# Nanobody variants against a Sphingomonas DUF3833 family protein

Target, a DUF3833 family protein from Sphingomonas: MRSSATARAALPLALLLGGCAAPELAAGTAPLDPVAFFTGDSRGSGTLDPIVGGKAPVSVESRGIRTGDTLTLTQRISEGDKPQRTRVWTIRTLPAGGYLSTLTDAKGPVSVDVRGPRAYLAYTTPSGLRIKQQLALQPDGRTILNRLEAYKFGIRVAVLNETIRK

Starting nanobody, numbered sequentially along the chain: EVQLVESGGGVVQPGGSLRLSCAASGFTLSNYIMYWYRQAAGIERELIASINNDGRTIYVDSVKGRFTISRDNSENTMYLQMNSLRAEDTGLYYCAAADVSGNGRPKFYWGQGTLVTVSS

All structures and effects on binding were computed, and none was tested experimentally.

## 1. I58→A/V100→I

I58→A/V100→I was predicted to bind far worse than its parent, the starting nanobody. Binder I58 in CDR2 had rested against target T102, while V100 in CDR3 only grazed target R76, T86 and V88. The variant could not be placed reliably. Alanine may have lost useful packing, or isoleucine may have crowded the loop.

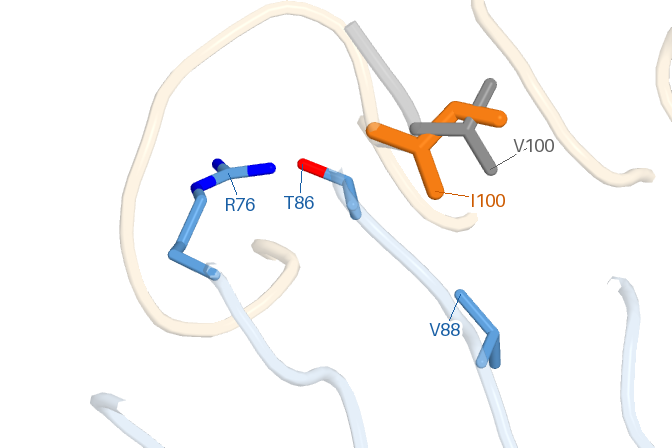
V100→I overlaid on the parent's pose, with the old side chain gray, the new one orange and target R76, T86 and V88 blue. Dashes in these pictures mark polar contacts in a single prediction; some don't hold up in repeat predictions, and the text doesn't count them.

## 2. N52→L/N103→S

With N52→L/N103→S, predicted affinity was higher, and this design became the parent. Binder position 52 traded a marginal contact with target T104 for one with T102. Binder N103 had brushed target R76 and Q84, whereas S103 made a backbone hydrogen bond to R76. That bond may have helped, as may leucine's nonpolar surface near threonine methyl groups, but neither change was tested alone.

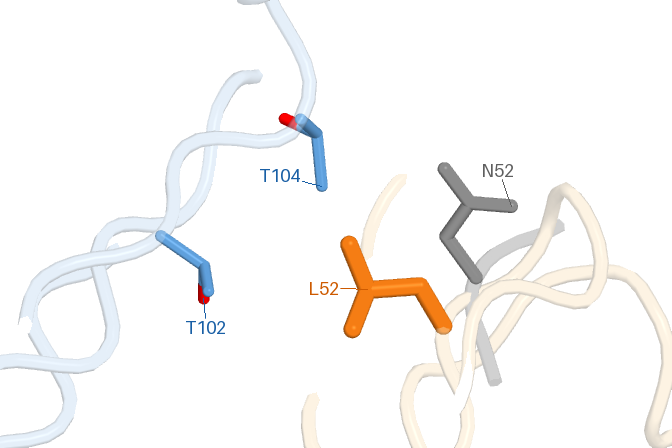
N52→L beside target T102 and T104.

## 3. R56→W/V100→A

The calculation strongly disfavored R56→W/V100→A. In the parent, R56 hydrogen-bonded to the backbone of target L103 and A106, and V100 lay against target V88. No dependable binding mode emerged for the variant. Tryptophan probably could not reproduce arginine's bonds to this target loop, and alanine offered less packing surface.

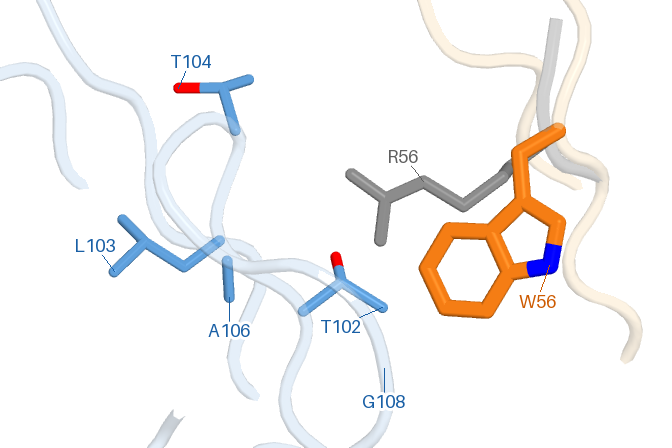
R56→W overlaid on the parent's pose, near target T102, L103, T104, A106 and G108.

## 4. Y35→H/G104→Q

Y35→H/G104→Q was expected to be a much weaker binder. Binder Y35 had both packed against and hydrogen-bonded to target T90, and the backbone of G104 had bonded to target R76. The new pose was uncertain. The shorter histidine might have fallen short of T90, while glutamine might have disturbed a loop shape that needed glycine.

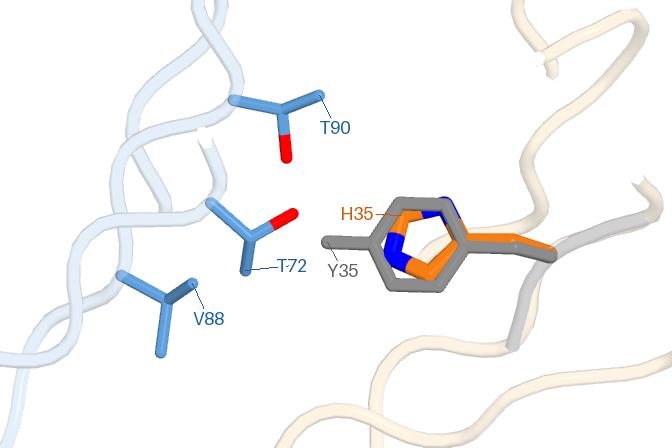
Y35→H overlaid on the parent's pose, with target T72, V88 and T90.

## 5. A98→P/S103→N

A98→P/S103→N was predicted to impair binding severely. Binder A98 had lightly touched target T72 and V88, and the S103 backbone had bonded to target R76; the variant's contacts could not be assigned. Since the starting nanobody accommodated N103, proline was the likelier cause, perhaps by constraining the base of CDR3.

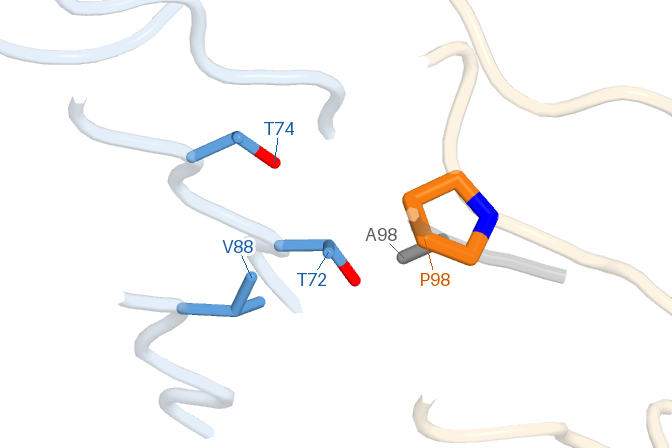
A98→P overlaid on the parent's pose, near target T72, T74 and V88.

## 6. R56→H/I58→S

Predicted affinity was far lower for R56→H/I58→S. The parent's CDR2 held the backbone of target L103 and A106 through R56 and covered target T102 with I58. The variant found no convincing orientation, plausibly because histidine lacked arginine's reach and serine lacked isoleucine's nonpolar bulk.

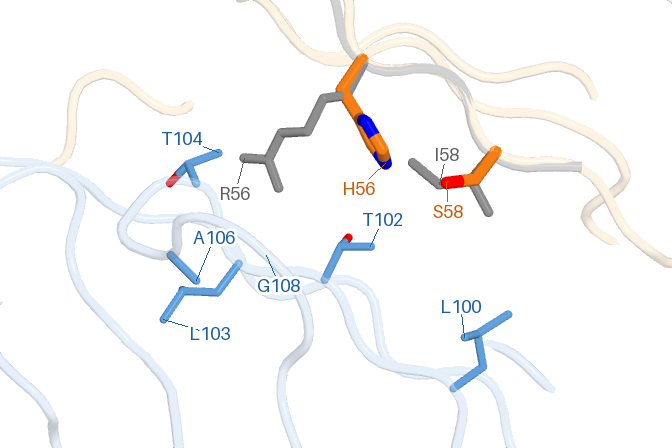
R56→H/I58→S overlaid on the parent's pose, with target T102, L103, T104 and A106.

## 7. L29→I/S103→N

L29→I/S103→N was predicted to bind better and was carried forward as the parent. Binder position 29 in CDR1 had no persistent target contact before or after, and N103 kept the backbone bond that serine had made to target R76. Elsewhere, binder V100 gained packing against target T104. The changed residues' own contacts did not explain the gain, which may have come from a subtle loop adjustment.

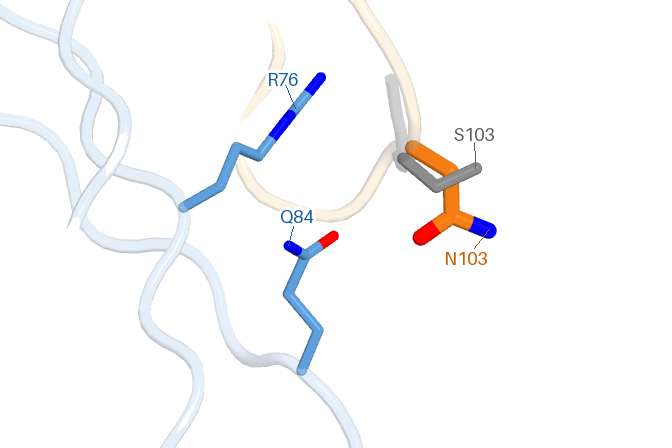
S103→N beside target R76 and Q84.

## 8. N103→W/P106→Y

N103→W/P106→Y was heavily disfavored by the calculation. Binder P106 had nestled among target R63, T74 and R76, with a backbone bond to R63, while the N103 backbone bonded to R76. No reliable complex was obtained. The large aromatic rings may have crowded this close fit, and losing proline may have loosened the loop.

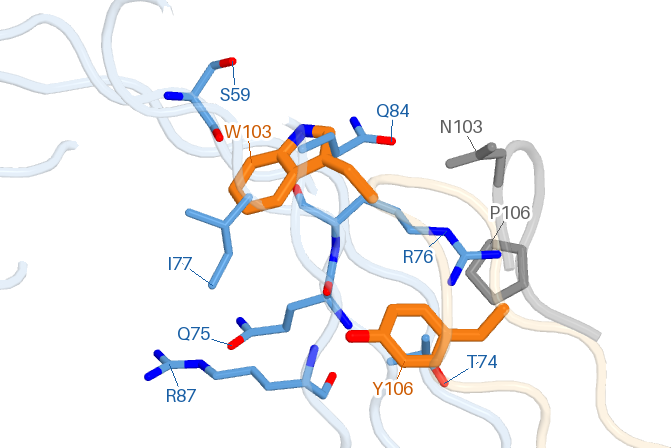
N103→W/P106→Y overlaid on the parent's pose, near target T74, Q75, R76 and Q84.

## 9. N103→S/G104→T

A much weaker binder was expected from N103→S/G104→T. Both parent residues had bonded to target R76 through their backbones, but the variant had no well-defined pose. Serine had been tolerated at 103 in design 2, so suspicion fell on threonine, whose branched side chain restricts the backbone far more than glycine does.

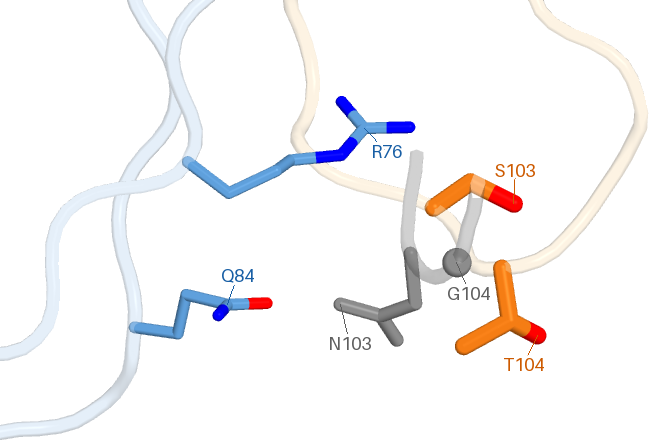
N103→S/G104→T overlaid on the parent's pose, with target R76 and Q84.

## 10. I33→N/R56→H

I33→N/R56→H was predicted to bind worse. Binder I33 had packed against target V88 and T104, and R56 had bonded to the backbone of target L103 and A106. The nanobody now adopted a different pose, with N33 grazing target L145 and H56 packing against and hydrogen-bonding to target R165. These new contacts apparently did not make up for the original ones.

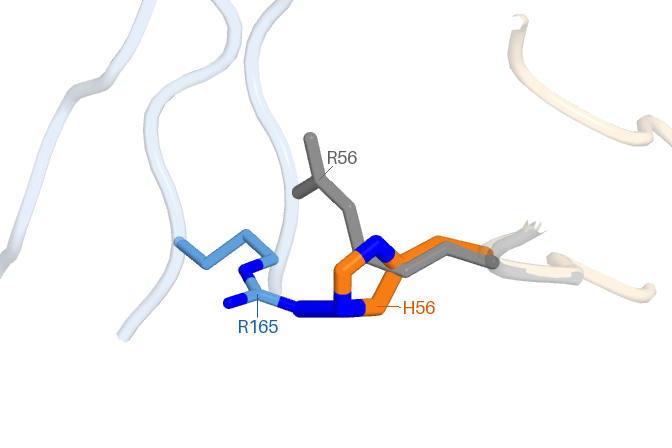
R56→H beside target R165, with the parent overlaid on the new pose.

## 11. S101→F/R105→D

For S101→F/R105→D, predicted affinity fell sharply. Binder S101 had only skimmed target R76 and T86. R105 had formed a salt bridge with target D41 and lain against target R63 despite their like charges. The variant's placement was unresolved. Aspartate might have suited R63 but would be expected to repel D41, and phenylalanine could have added crowding.

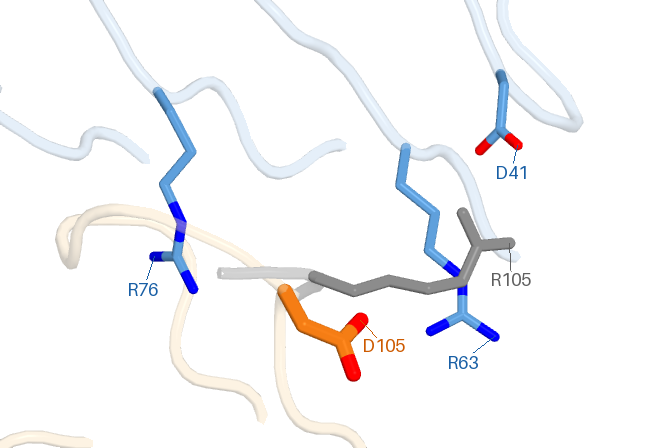
R105→D overlaid on the parent's pose, with target D41, R63 and R76.

## 12. R56→L/R105→Q

R56→L/R105→Q was predicted to impair binding greatly, and no trustworthy pose remained. Leucine's side chain could not donate the hydrogen bonds that binder R56 had made to target L103 and A106. Neutral glutamine could not keep the salt bridge from R105 to target D41. Either loss might have been enough.

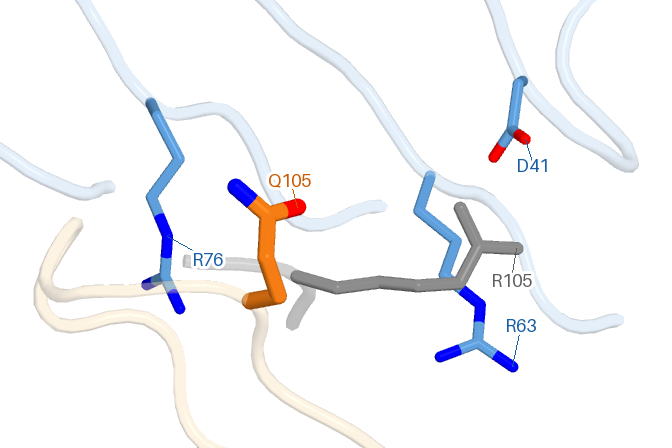
R105→Q overlaid on the parent's pose, near target D41, R63 and R76.

## 13. G102→E/N103→D

The calculation ranked G102→E/N103→D far below the parent. The backbone of binder G102 had bonded to target R76 and T86, and that of N103 to R76. Although acidic side chains could in principle pair with R76, the variant settled into no clear orientation. Backbone geometry seemed to matter more here than added charge complementarity.

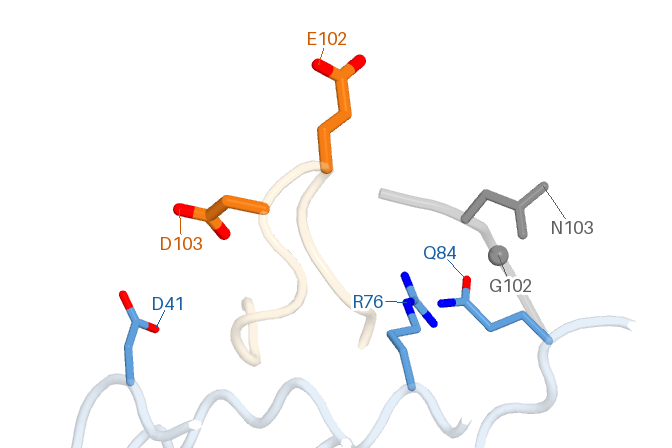
G102→E/N103→D overlaid on the parent's pose, with target D41, R76 and Q84.

## 14. R56→Y/I58→K

R56→Y/I58→K was expected to be a far weaker binder. The bonds from binder R56 to target L103 and A106, and the packing of I58 against target T102, gave way to an uncertain interface. Lysine kept a positive charge in CDR2, which suggested that charge alone could not replace these specific contacts.

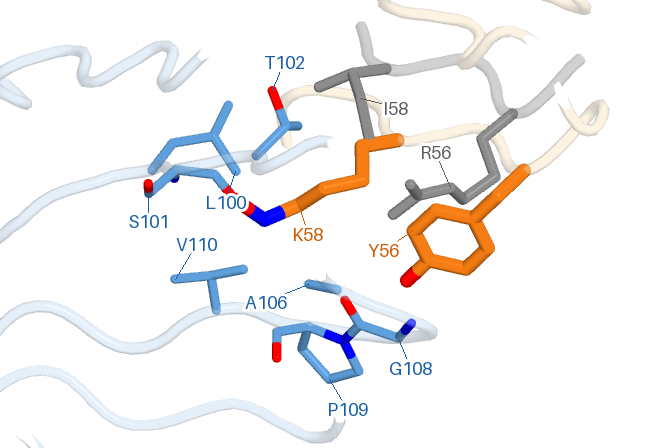
R56→Y/I58→K near target L100, S101, T102, A106 and G108.

## 15. G102→R/G104→N

Binding was predicted to be much worse with G102→R/G104→N. Both binder glycines had made backbone bonds to target R76, and G102 also to target T86. The variant could not be positioned with any certainty. Added side chains may have distorted the turn, and the new arginine may have been repelled by R76.

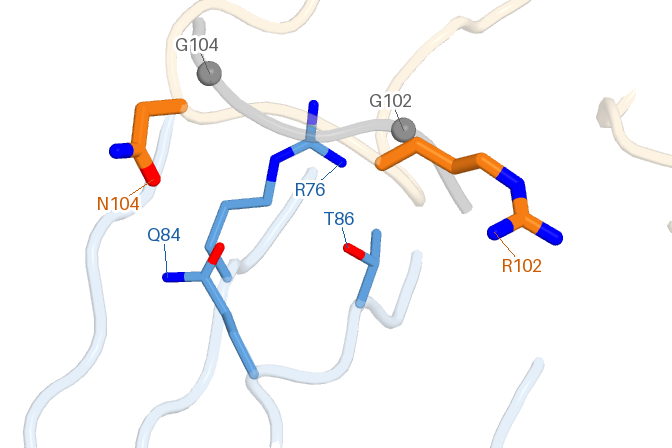
G102→R/G104→N overlaid on the parent's pose, with target R76, Q84 and T86.

## 16. D99→N/G104→R

D99→N/G104→R had a far lower predicted affinity. The parent held target R76 with a salt bridge from D99 and a backbone bond from G104; the variant gave no dependable contacts. Removing the negative partner while replacing glycine with a bulky positive residue probably made the loop a poor host for R76.

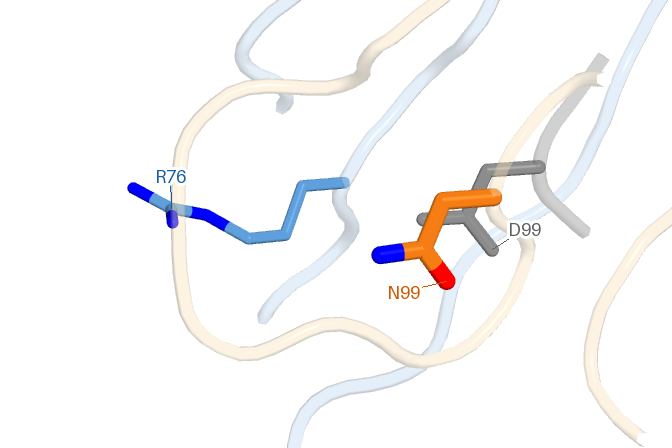
D99→N beside target R76.

## 17. G102→A/R105→Y

G102→A/R105→Y was strongly disfavored by the calculation. Binder G102 had bonded to target R76 and T86, and R105 had paired with target D41 while resting on R63. No credible pose was found. Tyrosine could not supply the salt bridge, and even alanine's methyl group may have strained the turn, though the effects were not separated.

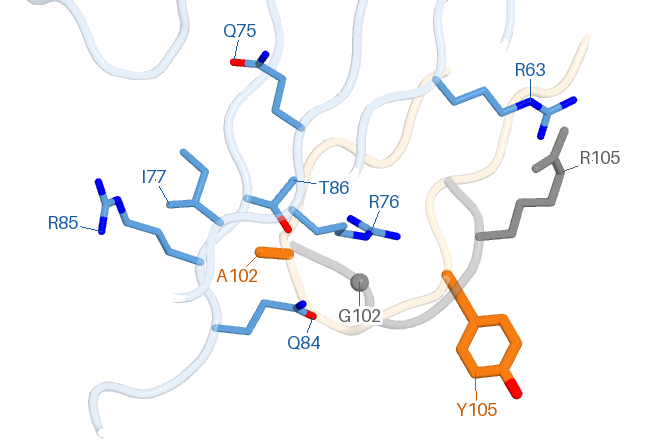
G102→A/R105→Y overlaid on the parent's pose, near target R63, R76, Q84 and T86.

## The best design and what the target favored

Design 7 ranked best overall: EVQLVESGGGVVQPGGSLRLSCAASGFTISNYIMYWYRQAAGIERELIASILNDGRTIYVDSVKGRFTISRDNSENTMYLQMNSLRAEDTGLYYCAAADVSGNGRPKFYWGQGTLVTVSS

It carried L29→I/N52→L, position 103 having returned to asparagine, and was predicted to bind far better than the starting nanobody. In its well-defined modeled interface, binder L52 and V100 packed against target T104, and framework V60 against target R92.

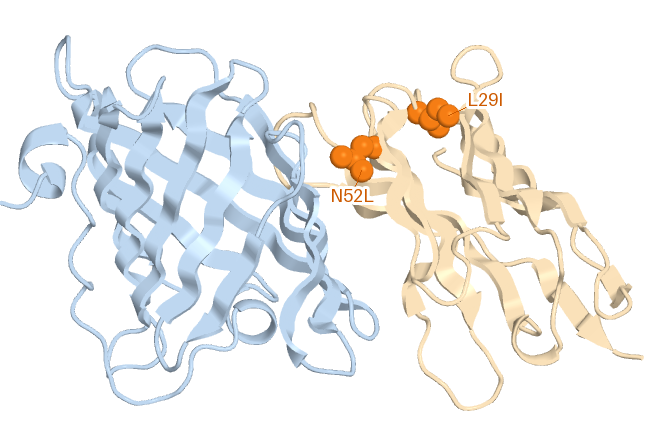
The final complex, with the target pale blue, the binder pale orange and the side chains that differ from the start as orange spheres.

The predictions favored a CDR3 that surrounded target R76 with an acidic D99 and the backbone of G102, N103 and G104, with serine also accommodated at 103. Binder P106 fitted against target R63, T74 and R76, and a positive R105 paired with target D41. In CDR2, they favored arginine at 56 to bond to the backbone of target L103 and A106.

The threonine-rich target surface suited nonpolar side chains at binder 33, 52, 58 and 100, and tyrosine at 35 for target T90. Binder Y37, E44, L47, F108 and W110 covered the target stretch from I65 to T72 but were never varied.

The calculations argued against replacing binder R56 or R105, making 58 small or polar, adding side chains at 102 or 104, and placing proline at 98. Because changes always came in pairs, the evidence was firmest for R56, I58, G102, G104 and R105, where several different replacements all accompanied weaker predicted binding.